User: A loop arginine, flanked by other positively charged residues, marks this site on a cytidylate kinase family protein from unclassified Candidatus Micrarchaeota.

The target: MIVAISGQSGCGNTTVTGILEEKHGFNRINFTFRDLAKEKETTLEDVVAKAASNPAMDLELDRRLLELVAKEKGDAVIGTRMAIWLDSQKVCNRLGVLQQKLPKIDLKVWLYAPLEVRAARNAIAKPGETPSFTKKRDEDDRKRYKTLYGVDVLEHDFVDLTVNVAKFDAESVAAIIAAAAKRIQK

The starting 70-residue minibinder: SDEEVEALIKELEEGGVELFAVIDEEKNEVSFYILDDDDMNELLHVTSASLDNLSEPDKIRLAAAEKMNQ

How do they meet?

Reply: That arginine is the target's Arg81, and it faces an acidic binder loop between strands 2 and 3. The binder's first two strands lie against the target helix carrying Leu44, Val48 and Ala52. Every structure and outcome here comes from computation, with no experiment behind it. Each mutant is built on and compared with the incumbent, the best design so far.

User: The binder's loop residue Asp38 hydrogen-bonds to the target backbone at Gly10, Gly12 and Asn13. What about asparagine in place of Asp38?

Reply: The mutant ranks worse. Asn38 loses those bonds and rests against the target's Thr14. A run of backbone NH groups probably holds a carboxylate better than a neutral amide.

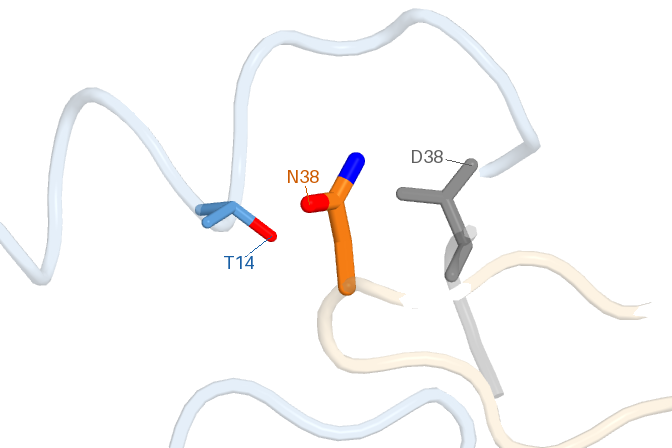
Asparagine (orange) in place of Asp38 (gray) beside the target's Thr14 (blue), with the old binder laid onto the new pose. Throughout, dashed lines are the polar contacts of just the one model drawn; the description keeps to bonds found in a majority of the models.

User: Asn41, in the same binder loop, bonds to the backbone of the target's Phe31 and Phe33 and touches Thr32 and Leu61. How does valine in place of Asn41 fare?

Reply: It is a predicted loss. Of those partners, valine keeps only Thr32. Its side chain cannot form hydrogen bonds, which likely accounts for the cost.

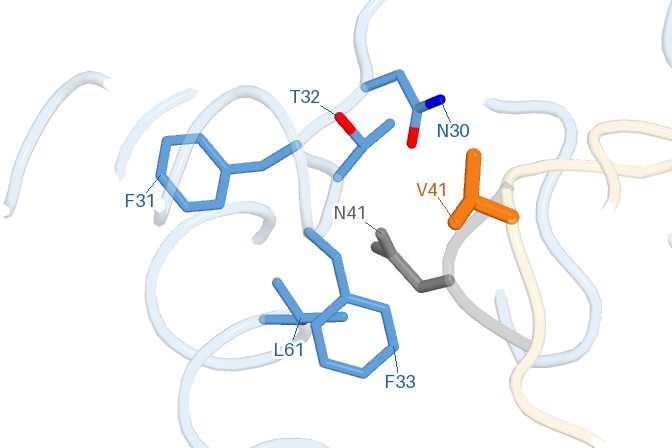
Valine in place of Asn41, with the target's Phe31, Thr32, Phe33 and Leu61.

User: And alanine in place of Leu44, which leans on the target's Arg137 from the binder's third strand?

Reply: This edit is expected to enhance affinity, and the mutant becomes the incumbent. Ala44 still touches Arg137. The binder's Asp39 gains a salt bridge to the target's Arg81 and contact with Arg137, and its Asp38 gains a backbone hydrogen bond to the target's Thr14, though its Glu42 loses a bridge to Arg81. The smaller side chain may give the loop room to settle.

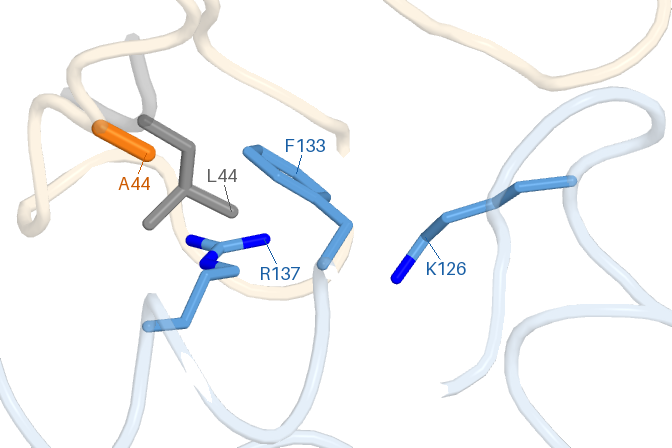
Alanine in place of the binder's Leu44, near the target's Lys126, Phe133 and Arg137.

User: Asp36, on the binder's second strand, now forms salt bridges with the target's Lys126 and Arg137. What does tryptophan in place of Asp36 do?

Reply: It is predicted to be deleterious. The ring lies against the target's Asn122, Ala125 and Lys126, but that packing apparently cannot make up for the lost charge pairing.

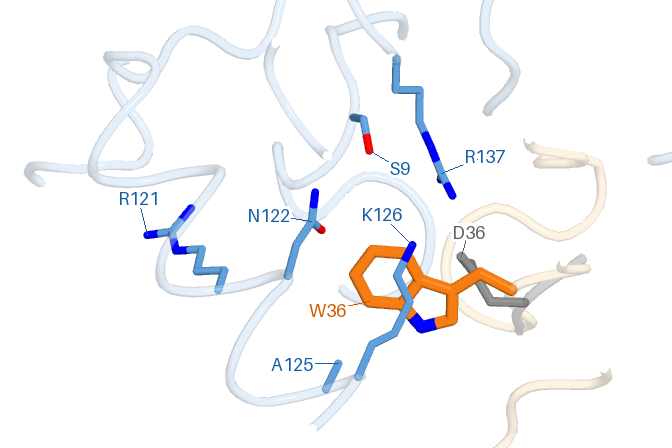
Tryptophan in place of Asp36, among the target's Asn122, Ala125, Lys126 and Arg137.

User: Phe20, on the binder's first strand, sits against the target's Leu44, Glu45 and Val48. What follows from methionine in place of Phe20?

Reply: A large predicted loss. The mutant cannot be placed reliably on the target, so there are no new contacts to interpret. Possibly a flexible chain is a poor substitute for a flat, rigid ring here.

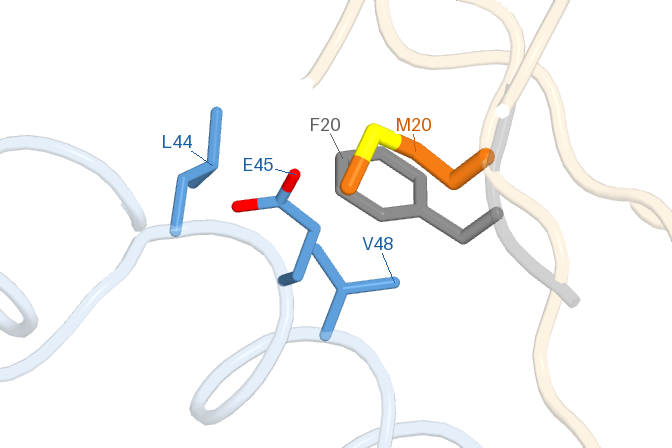
Methionine in place of Phe20, with the target's Leu44, Glu45 and Val48.

User: The binder's loop residue Glu42 pairs with the target's Arg144, hydrogen-bonds to Tyr145 and touches Arg81, but lies near the negative Asp141. What about tryptophan in place of Glu42?

Reply: That ranks far worse. The binder shifts, and Trp42 meets the target's Phe133 and Arg137, bonding to the latter's backbone. Losing glutamate's partners and fitting in a bulky ring probably outweigh any relief from repulsion.

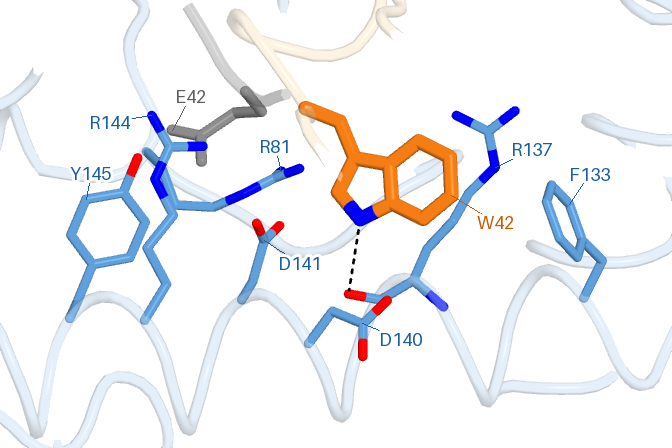
Tryptophan in place of Glu42, with the target's Phe133, Arg137, Asp141, Arg144 and Tyr145.

User: Back at the binder aspartate that pairs with the target's Lys126 and Arg137, how does tyrosine in place of Asp36 compare?

Reply: It is expected to reduce affinity. Tyr36 touches both residues and hydrogen-bonds to the target's Ser9 and Arg137, while the binder's Asp39 loses its bridge to the target's Arg81. Together with tryptophan, this suggests a need for negative charge, small size or both.

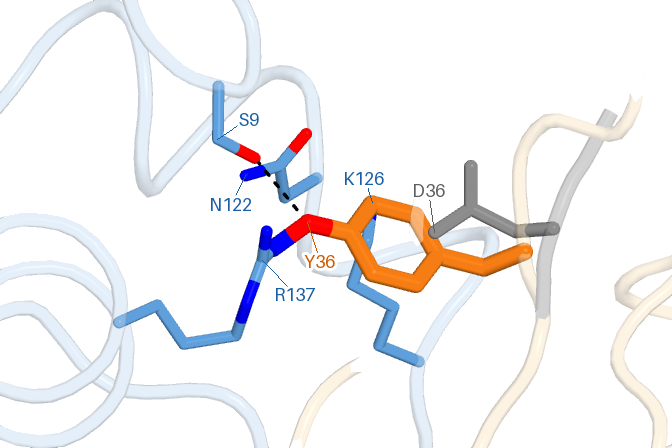
Tyrosine in place of Asp36, near the target's Ser9, Lys126 and Arg137.

User: Tyr33, on the binder's second strand, contacts the target's Ala52. What happens with alanine in place of Tyr33?

Reply: The edit is predicted to be strongly deleterious, and no trustworthy bound arrangement emerges. That modest contact hardly explains so large an effect, though the ring might also brace the binder's own sheet.

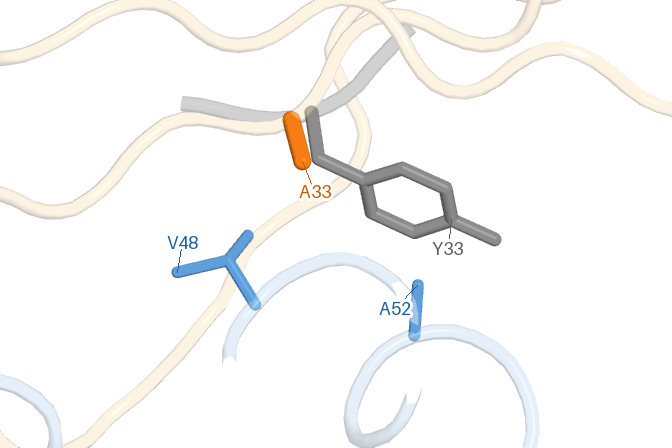
Alanine in place of Tyr33, with the target's Val48 and Ala52.

User: And asparagine in place of Asp39, the binder loop residue that forms salt bridges with the target's Arg81 and Arg137?

Reply: It is expected to hurt. Asn39 only grazes the target's Thr14. The binder's Glu42 picks up bridges to both arginines without making good the loss, so where the charge sits seems to matter.

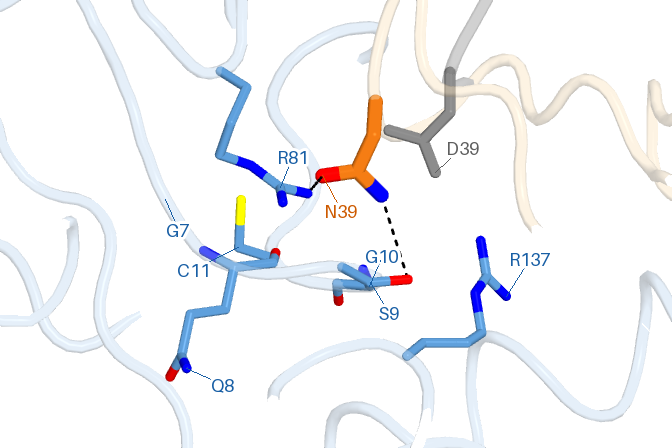
Asparagine in place of Asp39, with the target's Ser9, Arg81 and Arg137.

User: Ile34, on the binder's second strand, rests on the target's Phe133. What comes of tryptophan in place of Ile34?

Reply: The mutant ranks worse. Trp34 lies against the target's Lys126 and Pro127 instead, and the binder's Asp39 loses its bridge to the target's Arg81. The added bulk may displace the neighboring loop.

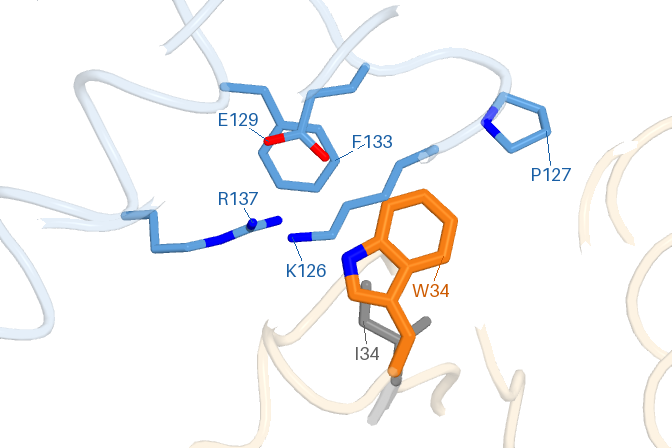
Tryptophan in place of Ile34, among the target's Lys126, Pro127 and Phe133.

User: The binder's loop residue Leu43 nestles against the target's Val48 and Ala51. How about tyrosine in place of Leu43?

Reply: Affinity is expected to fall sharply. Tyr43 reaches the target's Phe33, Ala51 and Ala52 and bonds to the Ala51 backbone, but leaves Val48. The binder's Met40 and Val46 also lose touch with the target's Arg34 and Phe133, respectively. The contacts do not clearly explain the size of the drop; perhaps the longer side chain props the surfaces apart.

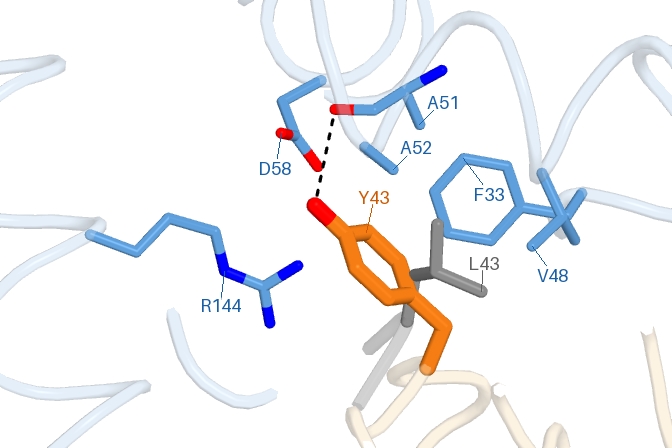
Tyrosine in place of Leu43, with the target's Phe33, Val48, Ala51 and Ala52.

User: Met40, also in the binder loop, touches the target's Thr32 and Arg34. What does proline in place of Met40 do?

Reply: It brings a predicted gain, and this mutant, which retains Ala44, is the new incumbent. Pro40 keeps only the Thr32 contact, while the binder's Leu43 now reaches the target's Phe33. Proline restricts the backbone and may hold the loop in a shape that fits.

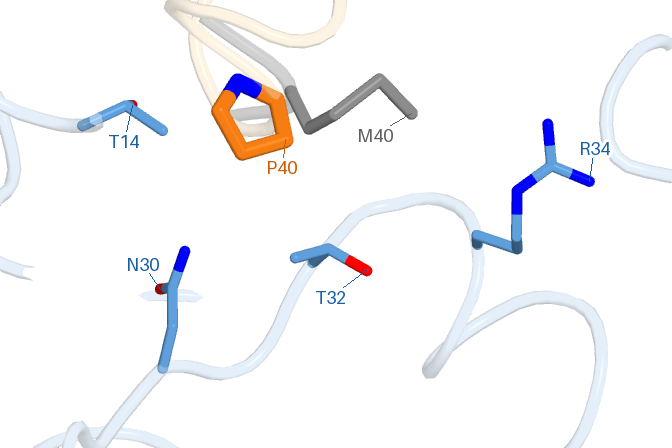
Proline in place of Met40, near the target's Thr32 and Arg34.

User: What about glutamine in place of Phe20, the binder ring covering the target's Leu44, Glu45 and Val48?

Reply: It ranks far worse than the incumbent. Gln20 still meets Leu44 and Val48 but loses Glu45, and contacts around the binder loop rearrange. A polar amide is probably ill suited to this largely nonpolar patch.

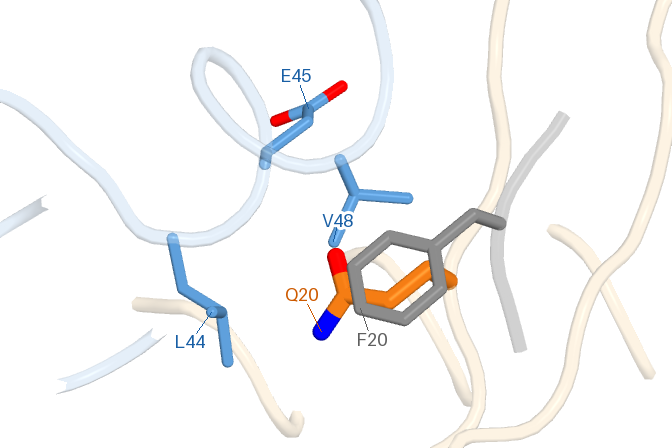
Glutamine in place of Phe20, beside the target's Leu44, Glu45 and Val48.

User: The binder's Asn41 now bonds to the target's Asn30 and Phe31 backbone and touches Leu61. How does tryptophan in place of Asn41 fare?

Reply: The result is a predicted loss. Trp41 trades those interactions for packing against the target's Asn30, Gly79 and Thr80. As with valine, the missing amide hydrogen bonds are the likely cause.

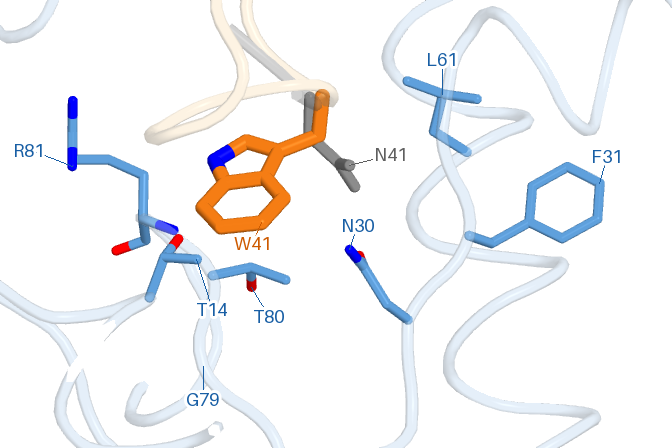
Tryptophan in place of Asn41, among the target's Asn30, Phe31, Gly79 and Thr80.

User: And leucine in place of Phe20, where the binder meets the target's Leu44, Glu45 and Val48?

Reply: That is expected to hurt badly. Leu20 holds on to Leu44 and Glu45 but misses Val48, and the binder's Glu11 and Val17 lose their packing against the target's Pro127 and Lys126, respectively. With methionine and glutamine also far behind, the ring's size and shape appear to matter beyond hydrophobicity alone.

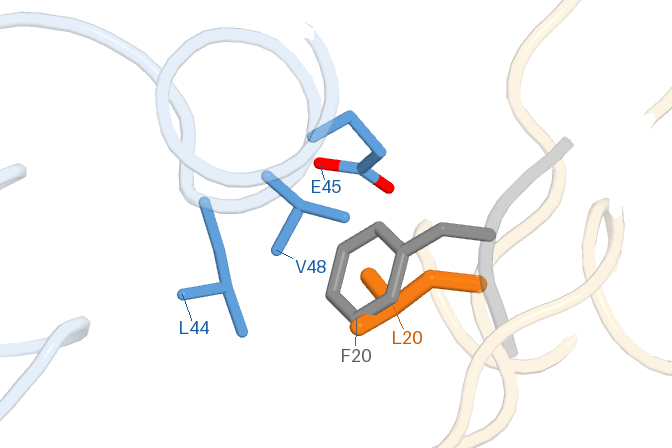
Leucine in place of Phe20, with the target's Leu44, Glu45 and Val48.

User: Gly15, in the binder's first helix, just brushes the target's Ala125 and Lys126. What about alanine in place of Gly15?

Reply: It is predicted to be neutral, so the incumbent stays. Ala15 only skims those residues and the target's Pro127, and the added methyl is probably too peripheral to matter.

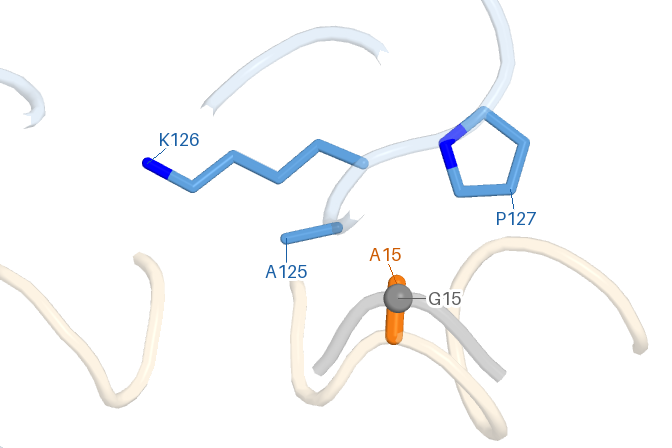
Alanine in place of Gly15, near the target's Ala125, Lys126 and Pro127.

User: Which design comes out best overall?

Reply: The one with alanine in place of Leu44 and proline in place of Met40. It ranks far better than the start, and its interface is predicted with confidence.

Its sequence: SDEEVEALIKELEEGGVELFAVIDEEKNEVSFYILDDDDPNELAHVTSASLDNLSEPDKIRLAAAEKMNQ

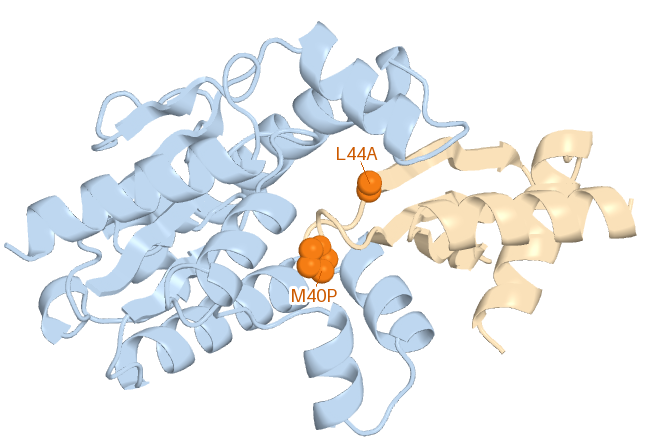
The whole final complex, with the target pale blue, the binder pale orange, and the changed side chains, Pro40 and Ala44, as orange spheres.

User: So what does this target want from a binder?

Reply: The predictions favor a closely fitted nonpolar face beside an acidic loop. The binder's Phe20, Tyr33 and Leu43 cover the target helix from Leu44 to Ala52, where the preference is for aromatic rings at the first two positions and leucine at the third. The binder's Ile34 adds compact packing against the target's Phe133.

They also favor carboxylates at binder positions 36, 38, 39 and 42, facing the target's Arg81, Lys126, Arg137 and Arg144, and a small hydrogen-bonding amide at binder position 41. Pro40 and Ala44 seem to help the binder by letting their neighbors fit.

The edits to avoid, on these predictions, are neutralizing the acids, giving up either aromatic ring, and putting large rings into or beside the loop, even where they make new contacts.